# Side-chain changes in a minibinder for a Nitrososphaera Roadblock/LAMTOR2 protein

The target is a Roadblock/LAMTOR2 domain-containing protein from Nitrososphaera.

Target sequence: MKYDQLCAELAGLEESIVATFVLSDKVAGMHVKMNVPKIKEEDAQLLADQTATVIGITRTNERLFGKVGFLLVHHEFVDGIFFPVDDDITVLIGLVQPYDQAKVVEKVCKKIGSAFPQ

Starting binder sequence: DEVVYEFEYGGRTYVSTWDGDRNVKIKVYREDGSFAFSIQIDIKAKSREQARLFAKSFAEQLAEVLER

Predicted starting complex, target first:
């Protein structure tokens, strides 16, 4: 996909990153690290529902409250961080604990800034 | 962190807090009281009331979507 190389580079920023996605009206890029635990079908459906929810609410809230820097969705075993890049593109980073949130956010934002100038 | 908004909907409990700075957090609990998930949001809230209004808007939209 168009952004598969970017997703691979994002996944390489930290060992704690287990999957990365570039999302538009469809999945525009993806990288899943090898040996990532298989996600059960029930959990995969929940993740898909939460992803659609977070993206939709983010777009609505941008109208009311301005741009959101990122959203971190915390589950018991896996976290997702959503970076709204622009009106069309969101970057999703899947992580497992432990990780340094400030460090991950900083590295990912820097990489996004290089990949999506302006 | 200060609780700025809290409600129940569809069996779930939504507790929103503000750290006094850039972080609003929405904690979602199941009907049995167990923790389900949370969302931490990097926003530019300049006051407790602004954080409350944002948390109210976001958490209520989340609650409605989750009950569809």
């Amino acid at each position: 996909m168009k952004y598969d190389q970017l997703c691979a580079e994002l996944a390489g920023l930290e060992e704690s990153i287990v999957a990365t996605f570039v999302l538009s009206d469809k999945v525009a890029g993806m990288h899943v690290k090898m040996n990532v635990p298989k996600i059960k079908e029930e959990d995969a459906q929940l993740l898909a529902d939460q992803t659609a929810t977070v993206i939709g609410i983010t777009r609505t809230n941008e109208r009311l409250f301005g741009k959101v820097g990122f959203l971190l969705v915390h589950h018991e075993f896996v976290d997702g961080i959503f970076f709204p890049v622009d009106d069309d593109i969101t970057v999703l980073i899947g992580l497992v604990q432990p990780y340094d949130q400030a460090k991950v956010v900083e590295k990912v934002c820097k990489k996004i800034g290089s990949a999506f100038p302006q | 962190d200060e609780v700025v908004y809290e409600f129940e909907y569809g069996g779930r409990t939504y507790v929103s807090t503000w750290d006094g700075d850039r972080n609003v957090k929405i904690k979602v609990y199941r009907e049995d009281g167990s923790f389900a998930f949370s969302i931490q949001i990097d926003i530019k809230a300049k006051s407790r009331e602004q954080a409350r209004l944002f948390a109210k808007s976001f958490a209520e939209q989340l609650a409605e979507v989750l009950e569809r």

All structures and binding outcomes described here are computed predictions, and none has been measured experimentally.

## Outlying positions and the pairing strand

The first candidate carries V28I, and predicted binding moves in neither direction to any clear degree. Position 28 lies in the binder's third strand, where neither valine nor the slightly larger isoleucine keeps a steady contact with the target. The starting design remains the parent sequence, against which the next change is judged.

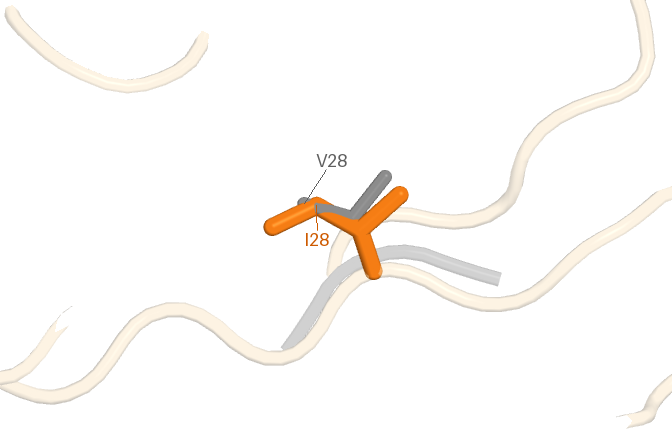
V28I, with no target residue near enough to draw; close-ups show the old side chain in gray, the new one in orange and target residues in blue. Dashes in these pictures mark polar contacts in a single prediction; the description keeps to bonds found in a majority of the models.

For E67A, the computed verdict is inconsequential. The change removes a negative charge near the end of the binder's helix, but neither glutamate nor alanine engages the target there, and the parent sequence is retained.

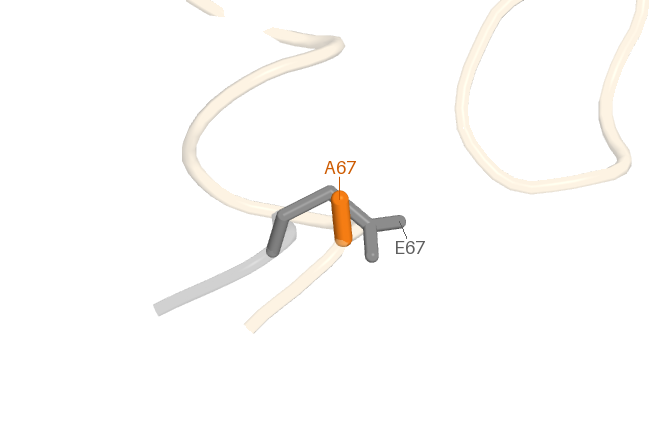
E67A, with no target residue within drawing range.

The predicted effect of I41F on binding is strongly unfavorable. Ile41, in the binder's fourth strand, rests against the target's Val68 and Leu71, whereas with phenylalanine the binder can no longer be placed reliably. A rigid aromatic ring is probably too bulky for a site that suits a branched aliphatic group. The change is discarded.

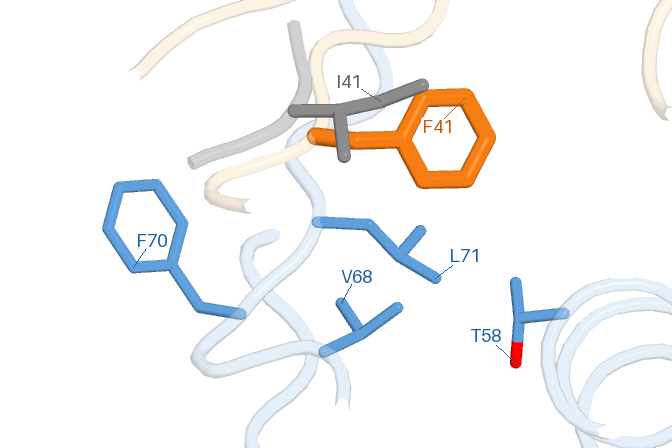
I41F beside target residues Thr58, Val68, Phe70 and Leu71.

Incorporating Q40F is expected to reduce affinity sharply. The binder's Gln40 forms a backbone hydrogen bond with the target's Leu72, part of the pairing that joins a strand from each protein. Phenylalanine has the same backbone groups, yet no dependable complex emerges, which suggests that the side chain matters too. Glutamine stays.

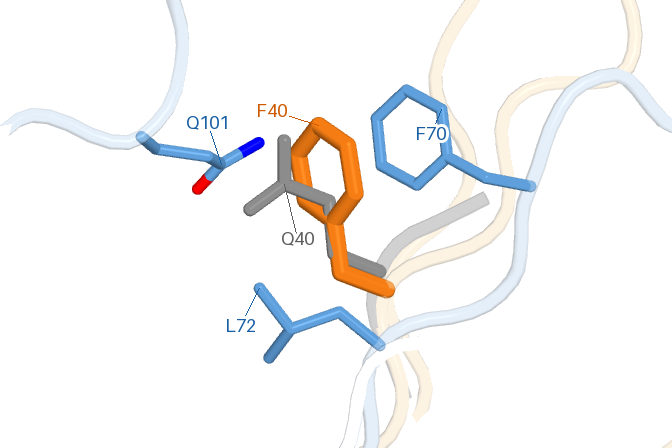
Q40F with the target's Phe70, Leu72 and Gln101.

With Q40R, modelled binding turns steeply downward. Arginine is flexible and polar like glutamine, but longer and positively charged, and the arrangement that includes the bond to the target's Leu72 gives way to an uncertain one. Polarity alone appears insufficient, and the change is rejected.

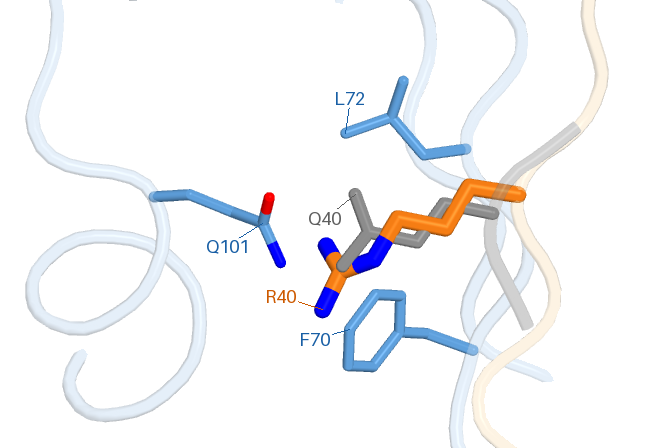
Q40R near Phe70, Leu72 and Gln101 of the target.

The Q40N variant is predicted to be highly detrimental. Asparagine keeps the amide on a chain shorter by a methylene, but again the binder finds no well-defined position along the target's Leu72. Together, the substitutions at position 40 suggest that both the reach and the chemistry of glutamine matter, although the backbone contact cannot explain why. The parent sequence is unchanged.

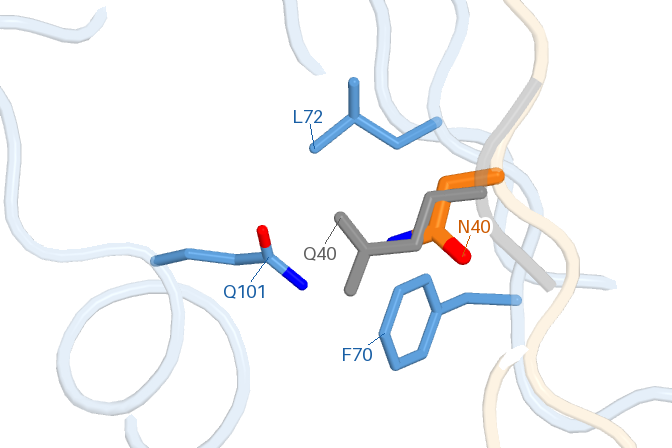
Q40N and the neighboring target residues Phe70, Leu72 and Gln101.

## The binder's helix and sheet

The computed effect of A59G on binding is favorable. Position 59 lies in the binder's helix and has no lasting contact with the target as either residue, so the contacts do not explain the gain. Glycine usually destabilizes a helix, although losing a methyl group might let this one settle differently against the binder's own sheet. This candidate becomes the parent sequence.

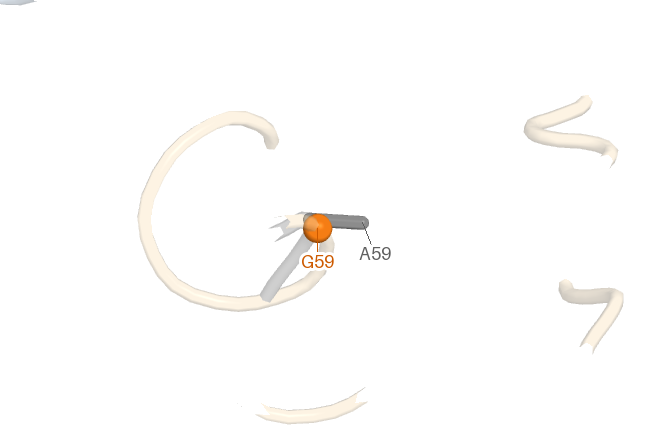
A59G, with no target residue close enough to appear.

Introducing I39V is predicted to lower affinity. Ile39, in the binder's pairing strand, lies against both Leu71 and Val73 of the target, while valine reaches only Leu71. Both residues are branched and suit a strand, so the loss plausibly comes from leaving part of this hydrophobic surface uncovered. Isoleucine is kept.

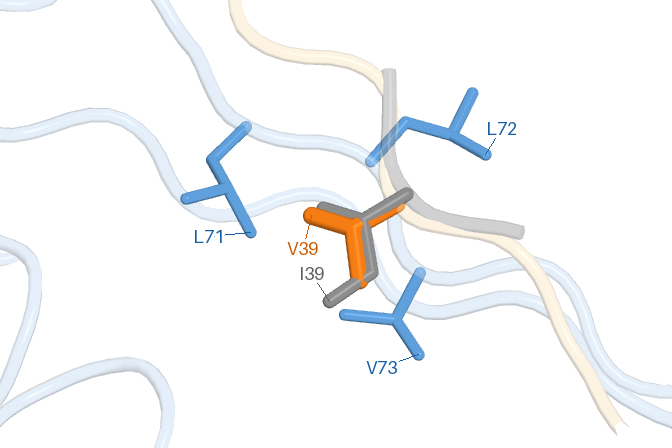
I39V opposite the target's Leu71, Leu72 and Val73.

Under D42A, predicted binding falls a long way. The binder's Asp42 makes backbone hydrogen bonds with the target's Gly69 and Phe70 and also nestles against them, but the alanine variant yields no trustworthy binding geometry. Alanine could in principle make the same backbone bonds, so the aspartate side chain may help to shape or position this end of the strand. The change is dropped.

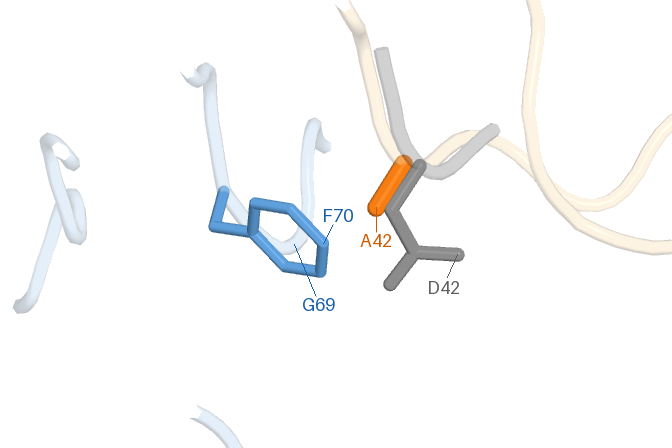
D42A alongside target residues Gly69 and Phe70.

V28I returns, now in a binder that carries A59G, and the computed verdict is beneficial. Neither the old nor the new side chain holds a contact with the target. The larger residue might improve internal packing now that the helix has lost a methyl group, but the contacts offer no evidence for this. The parent sequence becomes V28I/A59G.

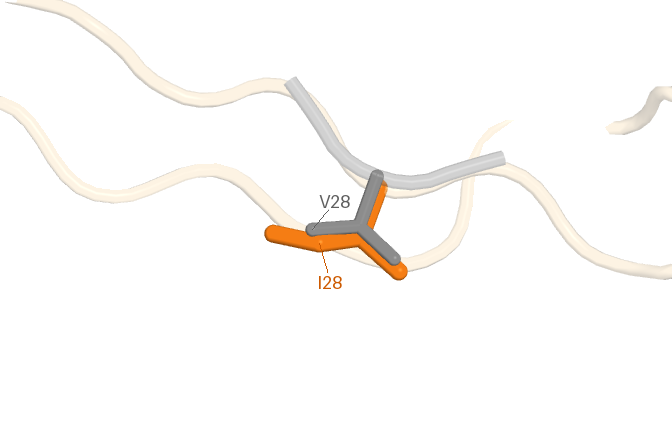
V28I in the A59G background, with no target residue near enough to show.

In this new background, I39V has an unfavorable effect on modelled binding. As before, the binder's shorter side chain keeps the target's Leu71 and loses Val73. The same result in a different parent sequence strengthens the inference that position 39 needs the full length of isoleucine, which is retained.

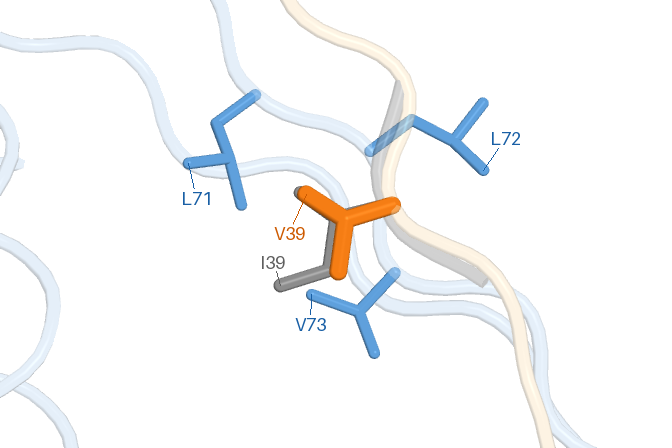
I39V in the V28I/A59G background, with target residues Leu71, Leu72 and Val73.

Adding E67A to V28I/A59G is expected to raise affinity. Position 67 still stays clear of the target with either side chain, but elsewhere the binder's Ile43 regains a contact with the target's Val68 that was present in the starting design. Alanine favors helices, and a subtle adjustment of the fold could be responsible. Like V28I, this change made no clear difference in the starting design, so its value seems to depend on context. The parent sequence is now V28I/A59G/E67A.

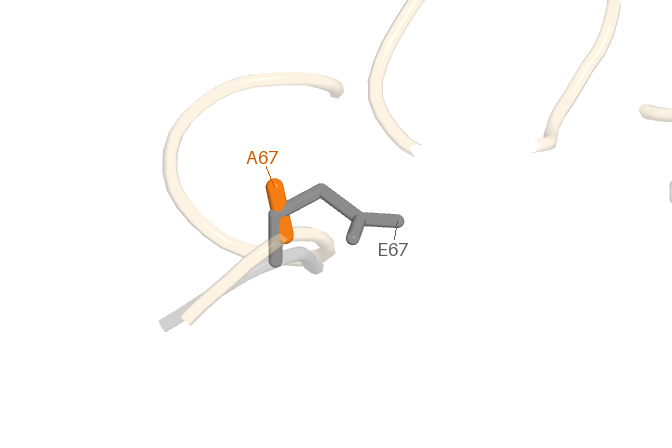
E67A in the V28I/A59G background, with no target residue close enough to draw.

## The helical face and the adjoining hydrophobic patch

For L62A, the direction of predicted binding is sharply downward. Leu62, in the binder's helix, presses against Ile57 on a helix of the target, which alanine only grazes. The contact between the binder's Ile43 and the target's Val68 also disappears. Leucine therefore seems both to cover hydrophobic surface and to help seat the binder as a whole, and it stays.

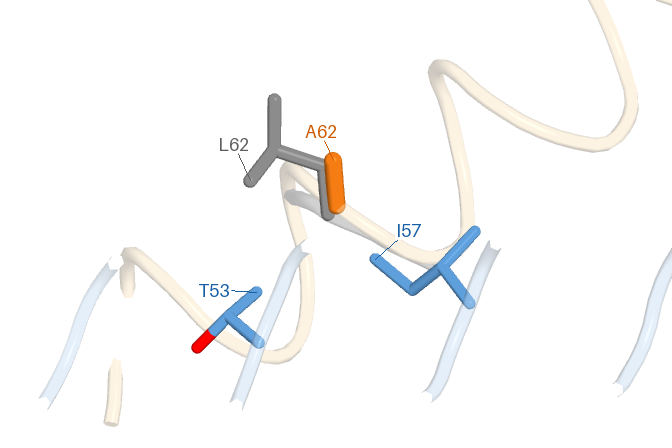
L62A facing the target's Thr53 and Ile57.

The I41T candidate is computed to be severely detrimental. Threonine at this binder position still meets the target's Leu71 but loses Val68. The binder's Asp42 also gives up its backbone bond to the target's Gly69, and the binder's Ser57 parts from the target's Phe65; a new contact between the binder's Phe58 and the target's Thr58 does not make up the loss. Since a larger aromatic residue and a smaller polar one both fare badly, the site appears to select for a medium-sized aliphatic group. Ile41 is preserved.

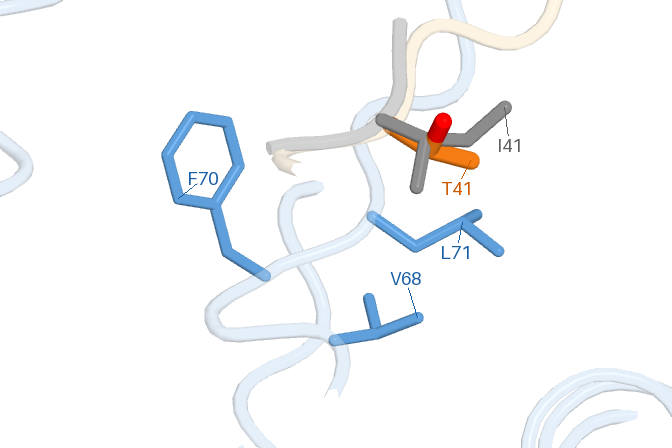
I41T with Val68, Phe70 and Leu71 of the target.

A45L has a favorable predicted effect on binding. Ala45, in the loop after the binder's pairing strand, makes no steady contact with the target, whereas leucine just brushes the target's Phe65. The binder's Gln40 also gains a hydrogen bond to the target's Gln101. So light a hydrophobic contact may be only part of the explanation, with a small shift in the binder's seating supplying the rest. The new bond also offers a possible reason for the earlier sensitivity of position 40. The parent sequence becomes V28I/A45L/A59G/E67A.

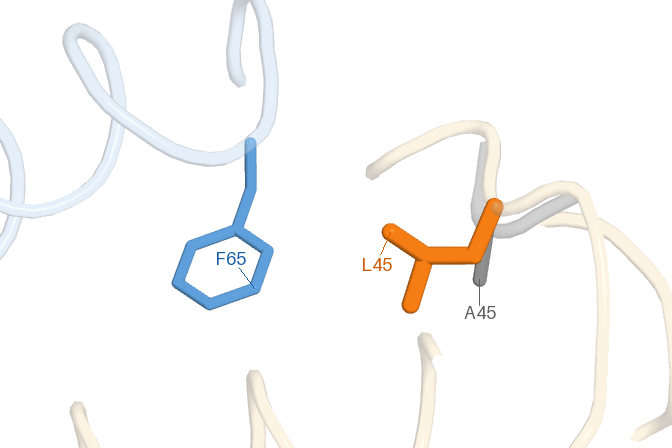
A45L near the target's Phe65.

Incorporating F58Y is not expected to alter affinity appreciably. Phe58, in the binder's helix, lies against the target's Ile57, Asn61 and Leu71. Tyrosine keeps these contacts, adds one with the target's Thr58, and forms hydrogen bonds to that residue and to the backbone of the target's Val54. The cost of removing water from the hydroxyl may cancel what the bonds provide, a reminder that added contacts need not mean tighter predicted binding. Phenylalanine is kept.

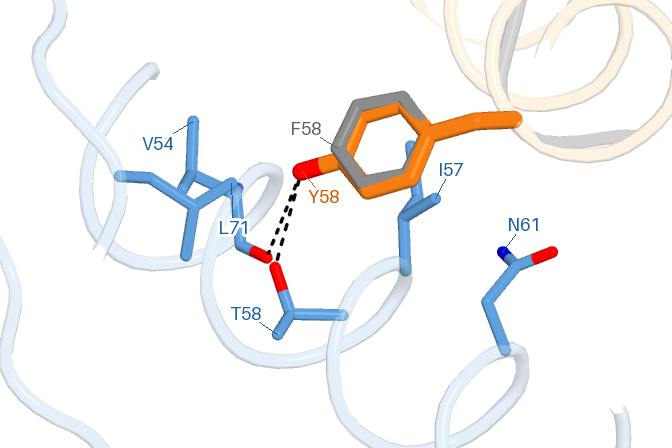
F58Y among target residues Val54, Ile57, Thr58, Asn61 and Leu71.

With L53A, modelled binding shows no clear movement either way. Leu53, earlier in the binder's helix, touches the target's Phe65, and alanine maintains that contact despite its size. The rest of the leucine side chain apparently contributes little, in contrast to the binder's Leu62. The change is not carried forward.

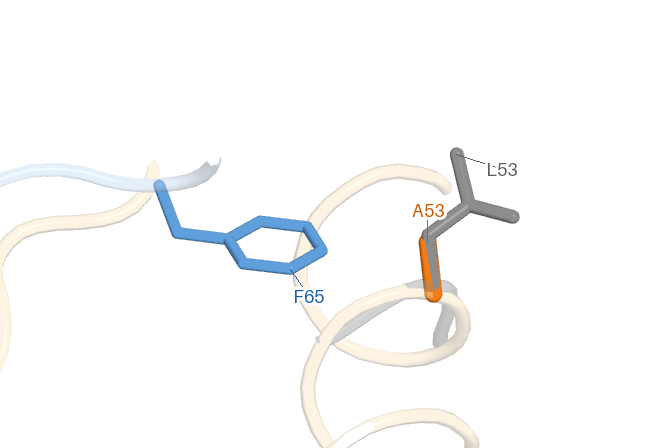
L53A next to target residue Phe65.

## The assembled complex

The best design overall is V28I/A45L/A59G/E67A. It is predicted to bind far better than the starting design, and its interface is modelled with confidence.

Final binder sequence: DEVVYEFEYGGRTYVSTWDGDRNVKIKIYREDGSFAFSIQIDIKLKSREQARLFAKSFGEQLAEVLAR

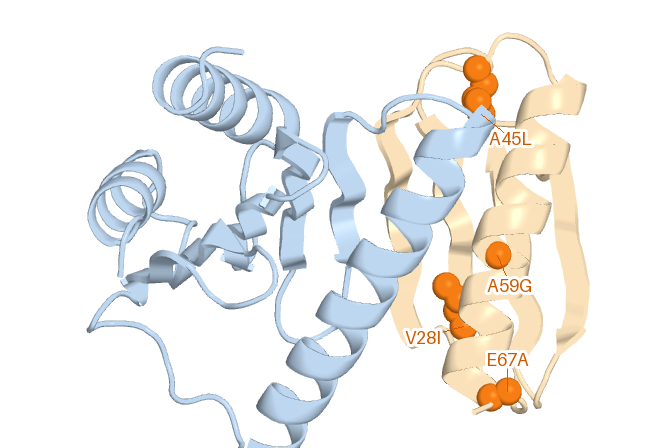
The whole final complex, with the target in pale blue, the binder in pale orange and the side chains that differ from the start as orange spheres.

## What the target asks of a binder

The predictions favor a binder that pairs a strand with the target's strand from Gly69 to His74. Binder residues Ser38, Gln40 and Asp42 supply the backbone hydrogen bonds, and the side chains matter where they have been tested: glutamine at position 40, which can reach the target's Gln101, and aspartate at position 42. Between them, isoleucine is preferred at position 39, covering the target's Leu71 and Val73, and at position 41, covering its Val68 and Leu71. The binder's Phe35 and Phe37 meet the target's His74 and His75, and the binder's Ile43 meets the target's Phe65 and Val68, although these positions are not varied.

The binder's helix provides a second, largely hydrophobic surface. The predictions favor leucine at position 62 against the target's Ile57, accept phenylalanine or tyrosine at position 58, and tolerate alanine at position 53. The binder's Phe54, Ser57, Gln61 and Val65, also untested, complete this face along the target's Thr53, Ile57, Asn61 and Phe65, with Ser57 hydrogen-bonded to Asn61. At the margin, leucine is favored at binder position 45, near the target's Phe65. Away from the interface, Gly59 is favored, as are Ile28 and Ala67 once the earlier changes are in place.

The changes to avoid, according to the predictions, are shortening the binder's Ile39 or Leu62, making position 41 aromatic or small and polar, exchanging Gln40 even for the closely related asparagine, and trimming Asp42 to alanine.